Side-chain edits in an antibody Fv against a DUF38 protein

The target, a DUF38 domain-containing protein from Cytophagales: MSQVTSDSQQLLFETSHSSLHQCDELERYILQFKGDSIHFRACELITFKRKVQKIDLVKLLDSETPDVEIVHMPHCDRIFAFTIEDVLELKELFAGAFTMLELNSMIHRQLVRRPF

The starting Fv, with heavy (HC) and light (LC) variable domains: VH: QVQLVQSGAEVKKPGSSVKVSCKASGYTFTDYSIHWVRQAPGQGLEWMGIIDPKNGIAYYNQRFKGRVTITADESTSTAYMELSSLRSEDTAVYYCARIDGDLGALAYWGQGTLVTVSS VL: DIVMTQTPLSLSVTPGQPASISCRSSQSLEFSEGDTYLHWYLQKPGQSPQLLIYKVSNRFSGVPDRFSGSGSGTDFTLKISRVEAEDVGVYYCMQNVDDPFTFGQGTKLEIK

Here is the predicted structure of the unmutated complex.
């Protein structure tokens, strides 16, 4: 299990099997999911979220084939296989994490472009 | 130094299968995916698919629908591509390749494996 | 699938003269925040493809200054300022902004 120090990271949101942290020092987001640690640039995270959000759960429930959605992230050379339960958990994670990012951004703007 | 060394040339009959190996060295095998690209004689390059050795998940170009299987063996740092139900148009040089993570491009290529399909 | 179209398909150049190869994509190759996933490869006779230019304009390690790339959106160009004998081979553009990864048809560069 890769360890991420608490001094360099801010927890944005967590669920039963996942969490998302923001690391300002590395300018990265760190997704912990079922024992894996995945590091994203902001643009990669936004793209990943959109791909997960576009997964048609109704189609997966009606499929005669295995209920696994393969998501390939060409820009970071990663491949994921998600069950319906995984997709639901990731949607919950992203809803919470992106709400926290929005709130943090609003607070930052009220400090009148001061980066601290 | 990153190296990808492929198995030797093969001659196969139509309807059979071929399995090409790609042994990686010079980096941690599970940190990077292996891609497969083929090139028919006198033709361009065609991406076949990719394997993530860490989780064993492969993703395929739909053009090879059900005929290609890509696998990886972590213990030997080797990726494999198996093409079944071979036809004469599958005669090609098959390459494995790896992305450079910072560049986002396929920077490291195997030497290629010629597969000839003839009766 | 994103279609990559190269022109010309064949190019014969006197040593020391410039060469220019065009690559056009059926869709934008721009990823958010300014990265554009268009790459150029050279395949010399009997060899594997070699990366020349990544992300439009960046030379890969060891690639001479006479190679340069430019373009944006769907229109890209590889230029060789002074062609040398060692530049003979087939040049390919490639995109990996979306699956499947696709290559242009290739441009064969010959001397004279």
């Amino acid at each position: 299990m890769s360890q991420v120090t608490s001094d360099s990271q801010q927890l944005l949101f967590e669920t039963s099997h996942s969490s998302l942290h923001q690391c300002d020092e590395l300018e990265r987001y760190i997704l912990q999911f079922k024992g894996d640690s995945i590091h994203f640039r902001a643009c990669e995270l936004i793209t990943f979220k959109r791909k997960v959000q576009k997964i048609d759960l109704v189609k997966l429930l009606d499929s005669e084939t295995p209920d696994v959605e393969i998501v390939h992230m060409p820009h970071c050379d990663r491949i994921f296989a998600f069950t319906i339960e995984d997709v639901l958990e990731l949607k919950e994670l992203f809803a919470g994490a992106f709400t926290m990012l929005e709130l943090n951004s609003m607070i930052h703007r009220q400090l009148v472009r001061r980066p601290f | 130094q990153v190296q990808l060394v492929q198995s030797g040339a093969e001659v196969k009959k139509p309807g059979s299968s071929v399995k090409v190996s790609c042994k990686a060295s010079g980096y941690t095998f599970t940190d990077y995916s292996i891609h497969w690209v083929r090139q028919a004689p006198g033709q361009g390059l065609e991406w076949m698919g990719i394997i993530d050795p860490k989780n064993g998940i492969a993703y395929y170009n739909q053009r090879f629908k059900g005929r290609v299987t890509i696998t990886a063996d972590e213990s030997t740092s080797t990726a494999y591509m198996e093409l079944s139900s071979l036809r004469s148009e599958d005669t090609a040089v098959y390459y494995c390749a790896r992305i450079d993570g910072d560049l986002g491009a396929l920077a490291y290529w195997g030497q290629g494996t010629l597969v000839t399909v003839s009766s | 699938d994103i279609v990559m179209t190269q022109t010309p398909l064949s190019l014969s150049v006197t040593p020391g003269q410039p060469a220019s190869i065009s690559c056009r994509s059926s869709q934008s190759l721009e990823f958010s925040e300014g990265d554009t996933y268009l790459h150029w490869y050279l395949q010399k006779p009997g060899q594997s493809p070699q990366l020349l230019i990544y992300k439009v304009s960046n030379r890969f390690s060891g690639v001479p200054d006479r190679f340069s790339g430019s373009g944006s959106g769907t229109d890209f160009t590889l230029k060789i300022s002074r062609v040398e004998a060692e530049d003979v081979g087939v040049y390919y553009c490639m995109q990996n902004v979306d699956d499947p990864f696709t290559f242009g048809q290739g441009t064969k560069l010959e001397i004279k």

Numbering is sequential along each chain, and residues without HC or LC belong to the target. The HC faces strands bearing Ile70, His72, Asp77, Ile79 and Ala81. The LC also reaches His72, and covers loop residues Arg41, Pro74 and His75 and helical residues Cys43 and Thr47. All structures and binding changes here are computed, and none has been checked by experiment. The reference is the best design so far, initially the starting Fv.

How does predicted affinity change with HC Ile57Phe?

Result: Predicted affinity holds steady, and the reference stays. This CDR-H2 isoleucine lies against Ile70, Ile79, Phe80 and Ala81. Phenylalanine keeps all but Phe80, while HC Tyr59 loses touch with Ile79. The hydrophobic patch seems to accept a ring without rewarding it.

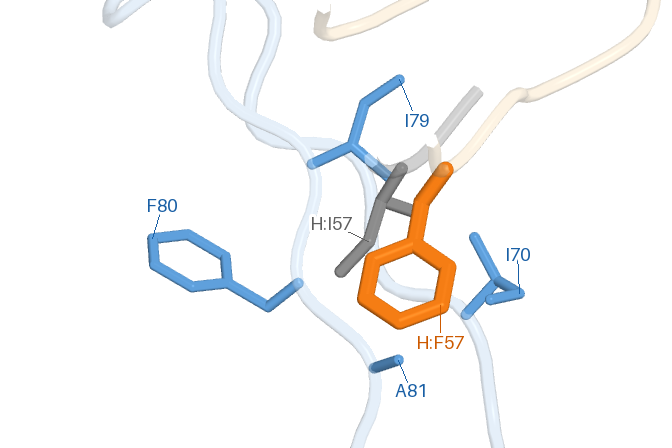
HC Ile57Phe beside Ile70, Ile79, Phe80 and Ala81, with the old side chain gray, the new one orange and target residues blue. Dashes in these pictures mark polar contacts in a single prediction; the text follows the consensus of the predictions, so the two can differ.

Rank HC Asn55Arg against the reference: which binds more strongly?

Result: The variant is predicted to be stronger and becomes the reference. In CDR-H2, a hydrogen bond to the Ile79 backbone gives way to a salt bridge with Asp36, and framework HC Trp47 settles against His72. These gains plausibly outweigh placing a positive charge near Arg78.

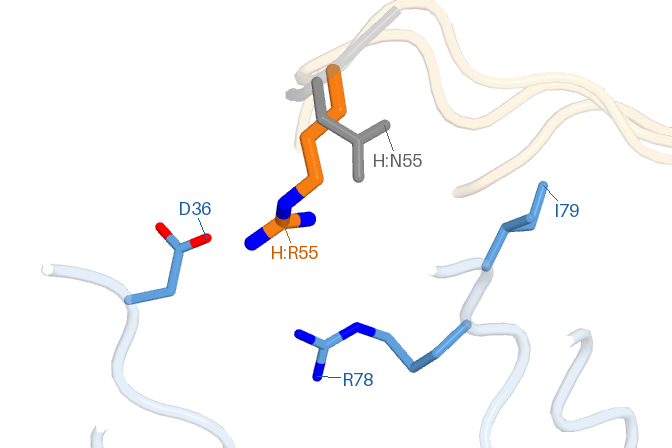
HC Asn55Arg with target Asp36, Arg78 and Ile79.

True or false: HC Ser33Met + HC Arg55Asn + HC Tyr59Val weakens binding.

Result: True, predicted binding weakens, so the edits are dropped. In CDR-H1, methionine replaces a glancing contact with a backbone hydrogen bond to Asp77 and packing against Asp77, Arg78 and Ile79. However, the Asp36 salt bridge disappears, HC Val59 touches Ile79 instead of Ile70 and His72, and HC Trp47 leaves His72. Losing aromatic cover there may matter, though no edit is isolated.

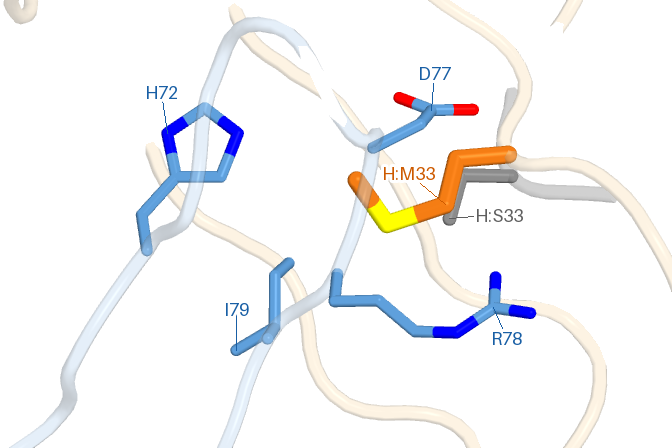
HC Ser33Met with target His72, Asp77, Arg78 and Ile79.

With HC Ser33Asn + LC Phe101Ile, would the complex be more or less stable?

Result: More stable, as modelled, and both edits carry forward. Where serine only grazes Asp77, HC Asn33 rests against it and hydrogen-bonds to its backbone. In CDR-L3, LC Ile101 keeps Pro74 but gives up His72, while LC Asn96 gains hydrogen bonds to the backbones of Pro74 and His75. HC Arg55 also no longer sits close to Arg78. Better polar pairing is a likely explanation, but the credit cannot be divided.

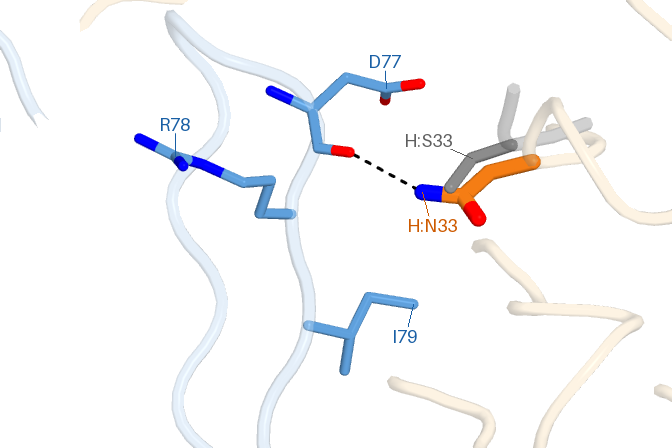
HC Ser33Asn with target Asp77, Arg78 and Ile79.

What would you expect from LC Ser32Leu + LC Asp98Leu?

Result: Expect roughly unchanged binding; the reference stands. In CDR-L1, leucine turns a faint contact with Cys43 into packing against Cys43 and Ile46. In CDR-L3, LC Leu98 merely brushes Pro74, and the salt bridges from LC Asp98 and LC Asp99 to Lys51 vanish. Added hydrophobic contact may offset the lost charge pairing.

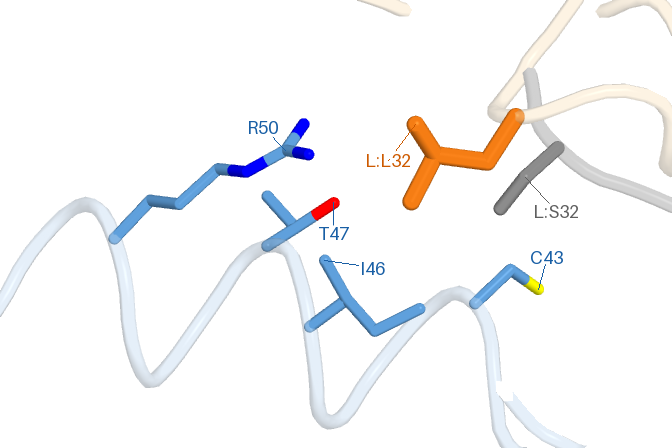
LC Ser32Leu with target Cys43, Ile46, Thr47 and Arg50.

In your view, is HC Asp102Ser a gain or a loss for binding?

Result: Seemingly neither; the prediction is a wash, and the edit is not kept. Neither residue at this CDR-H3 position makes lasting contact with the target, which probably explains why removing the charge matters little.

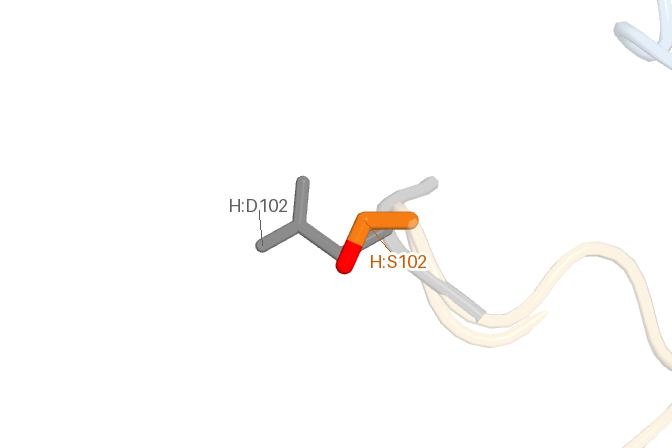
HC Asp102Ser, with no target residue near enough to draw.

How does predicted affinity respond to HC Ile57Phe in the current reference?

Result: Predicted affinity again holds steady, so isoleucine stays. It touches Ile70, Ile79 and Ala81, whereas the ring reaches only Ile70 and Ala81. Extra bulk here brings no evident benefit in either background.

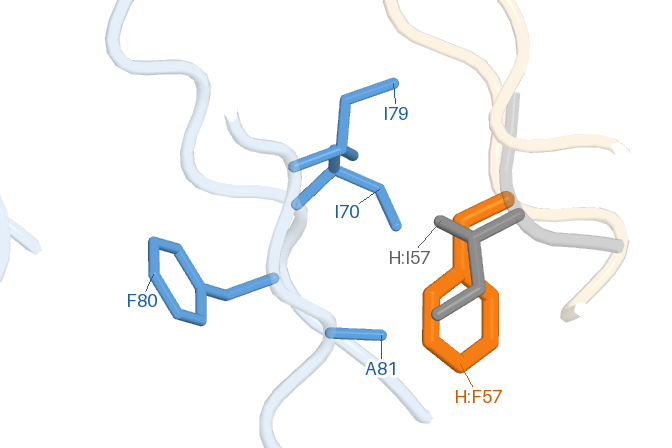
HC Ile57Phe with target Ile70, Ile79, Phe80 and Ala81.

Which binds more strongly, HC Asp52Ile + LC Phe31Leu + LC Asp99Tyr or the reference?

Result: The reference, by a wide predicted margin, and it is retained. HC Ile52 makes firmer contact with Ile79, but LC Leu31 keeps only His75, losing the ring's contacts with Cys43, Glu44 and Thr47. LC Tyr99 lies against His72, Pro74 and Ile79 without aspartate's salt bridge to Lys51 or hydrogen bond to His72. The binder shifts, and HC Trp47 and HC Ile50 lose their strand contacts. The original LC residues may anchor the orientation, although the edits are not tested separately.

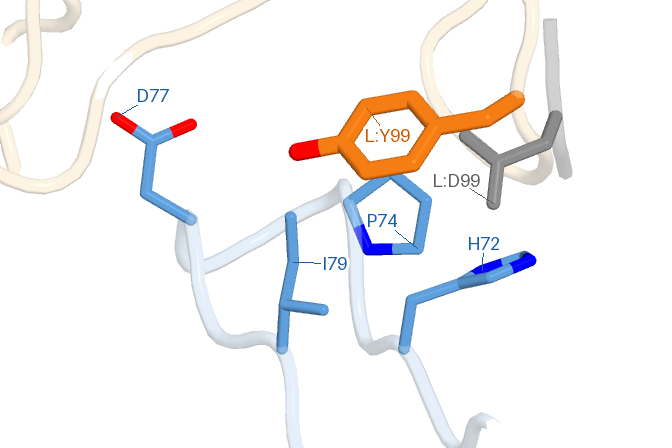
LC Asp99Tyr with target His72, Pro74, Asp77 and Ile79, the old binder superposed on the new pose.

True or false: HC Ile57Thr + HC Gly101Leu + LC Gly34Asp weakens binding.

Result: False, predicted binding strengthens, and this design becomes the reference. HC Thr57, branched like isoleucine but smaller, keeps Ile70 and Ile79 and releases Ala81. HC Leu101 in CDR-H3 skims Cys76 and Asp77, where glycine has no stable contact, and LC position 34 engages nothing consistently before or after. HC Asn33 loses its packing against Asp77 but hydrogen-bonds to both its backbone and side chain. Replacing glycines might stiffen the loops; the contacts do not clearly explain the gain.

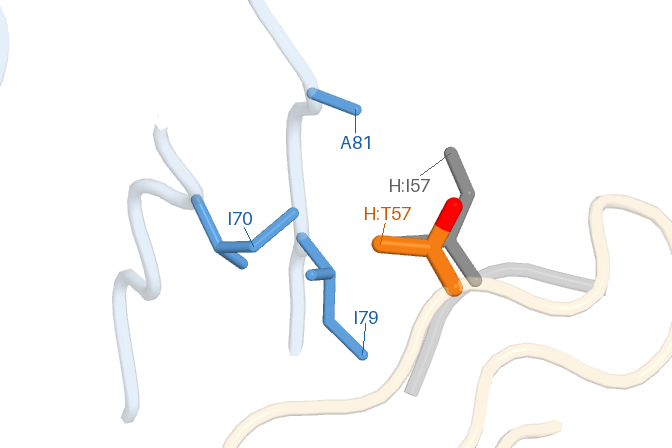
HC Ile57Thr with target Ile70, Ile79 and Ala81.

Would HC Asn33Ser + HC Asp52Ser make the complex more or less stable?

Result: Less stable, by prediction, so neither edit is kept. HC Ser33 still hydrogen-bonds to Asp77, but asparagine's bond to the target backbone is gone. HC position 52 only grazes Ile79 either way. HC Arg55 regains the Asp36 salt bridge, which the current reference lacks, apparently without making up the difference.

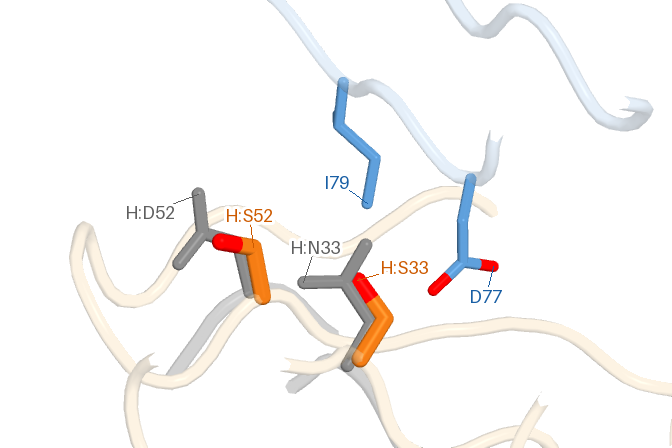
HC Asn33Ser + HC Asp52Ser with target Asp77 and Ile79.

What would you expect from HC Asn33Ser alone?

Result: Expect much weaker binding; asparagine stays. Its hydrogen bonds to the backbone and side chain of Asp77 give way to simple packing, and HC His35 also presses against that residue. This design isolates the position and suggests that the longer amide reaches polar partners that serine's short hydroxyl cannot serve as well.

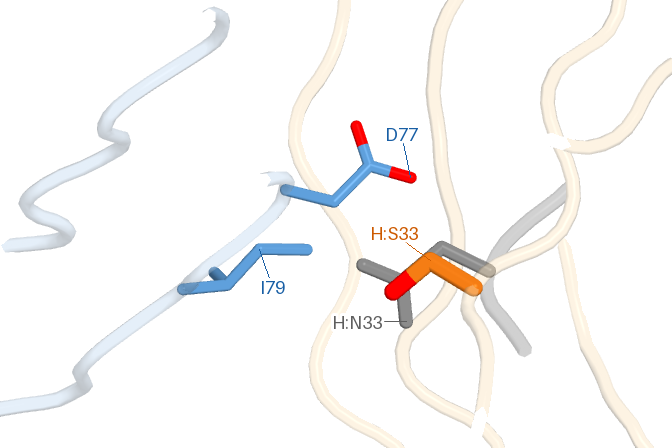
HC Asn33Ser with target Asp77 and Ile79.

Would you call HC Asn33Ser + HC Arg55Tyr + HC Thr57Ile a gain or a loss?

Result: A predicted loss, leaving the reference unchanged. HC Ser33 again touches Asp77 without hydrogen bonds, and neither residue at HC position 55 holds a target contact. HC Ile57 recovers Ala81, while HC His35 and HC Ile50 close on Asp77 and HC Leu101 on Cys76. The added packing may soften the polar loss without repaying it.

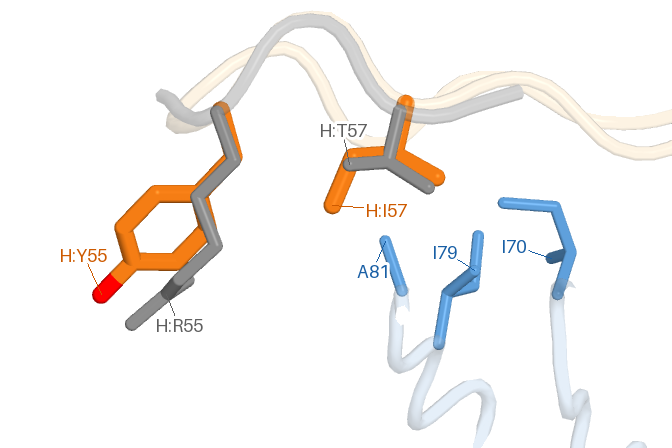
HC Thr57Ile + HC Arg55Tyr with target Ile70, Ile79 and Ala81.

How does predicted affinity change with HC Asn33Ser + HC Thr57Ile + LC Asn96Ser?

Result: Predicted affinity falls sharply, and the edits are dropped. HC Ser33 makes only a backbone hydrogen bond to Asp77. LC Ser96 preserves the backbone-to-backbone bond with His75 but loses asparagine's packing against Pro74. Shortening both asparagines probably costs more than is gained by HC Ile57 reaching Ala81 and HC Leu101 reaching Cys76.

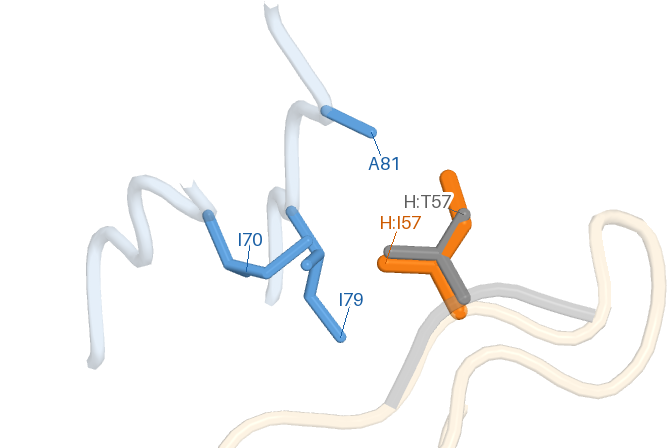
HC Thr57Ile with target Ile70, Ile79 and Ala81.

Rank HC Asn33Ser + HC Asp52Ser + LC Glu30Val against the reference: which is stronger?

Result: The reference is predicted to be far stronger and remains in place. As with the two HC edits alone, the bond to the Asp77 backbone is lost, HC Ser52 skims Ile79 and the Asp36 salt bridge returns. HC Leu101 also meets Cys76. The larger drop points to LC Glu30Val, but neither residue there steadily touches the target, so the contacts leave it unexplained.

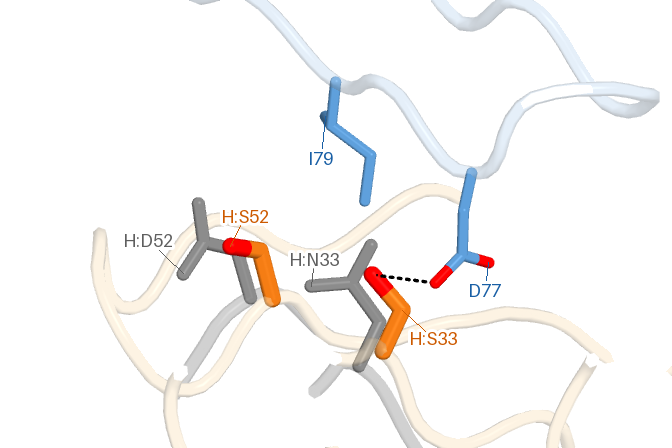
HC Asn33Ser + HC Asp52Ser beside target Asp77 and Ile79.

True or false: HC Asn33Ser + HC Thr57Phe + LC Asn96His weakens binding.

Result: True, computed binding weakens, and the reference stands. HC Ser33 forfeits the Asp77 hydrogen bonds, while HC Phe57 adds Ala81. LC His96 lies against Pro74 and His75, exchanging the His75 backbone bond for one to the Pro74 backbone, and LC Asp99 and LC Ile101 lose Pro74. Extra HC packing around Cys76, Asp77 and Ile79 seems insufficient to compensate.

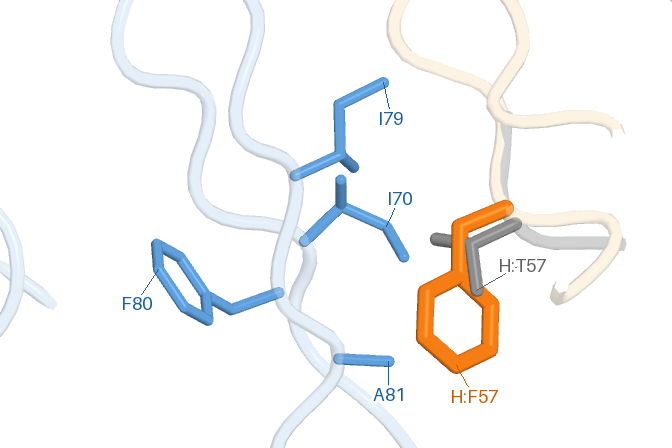
HC Thr57Phe with target Ile70, Ile79, Phe80 and Ala81.

The best design overall carries HC Ser33Asn + HC Asn55Arg + HC Ile57Thr + HC Gly101Leu + LC Gly34Asp + LC Phe101Ile. It is predicted to bind far better than the start, and its interface is modelled with confidence.

Its sequence: VH: QVQLVQSGAEVKKPGSSVKVSCKASGYTFTDYNIHWVRQAPGQGLEWMGIIDPKRGTAYYNQRFKGRVTITADESTSTAYMELSSLRSEDTAVYYCARIDLDLGALAYWGQGTLVTVSS VL: DIVMTQTPLSLSVTPGQPASISCRSSQSLEFSEDDTYLHWYLQKPGQSPQLLIYKVSNRFSGVPDRFSGSGSGTDFTLKISRVEAEDVGVYYCMQNVDDPITFGQGTKLEIK

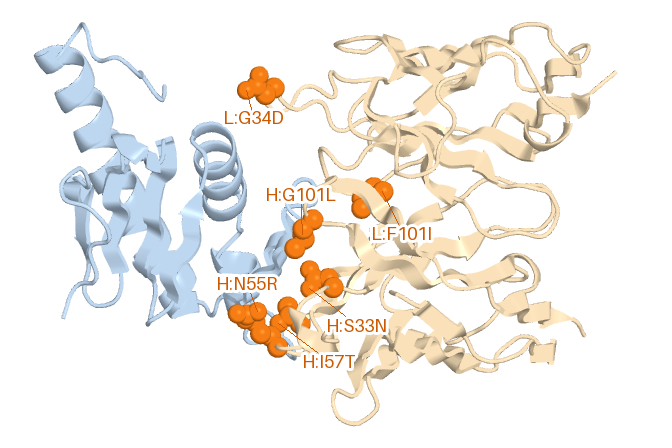
The whole final complex, with the target pale blue, the binder pale orange and side chains that differ from the start as orange spheres.

The predictions favor polar partners for Asp77, most clearly asparagine at HC position 33, supported by HC His35. Beside them, HC Trp47, HC Ile50 and HC Tyr59 give hydrophobic and aromatic cover to the surface formed by Ile70, His72 and Ile79. Threonine appears sufficient at HC position 57, where phenylalanine offers nothing over isoleucine. Arginine is favored over asparagine at HC position 55, although its salt bridge does not persist in the final model.

On the LC, the favored design places LC Phe31 against the helix, LC Asp35 and LC Tyr37 by Arg41, LC Asn96 and LC Ile101 against Pro74, and acidic LC Asp98 and LC Asp99 opposite Lys51. These preferences rest on modelled contacts and combined edits, so they are less certain. The predictions argue against shortening HC Asn33 to serine, against removing the LC Phe31 ring and LC Asp99 charge together, and against relying on extra packing to replace well-placed hydrogen bonds.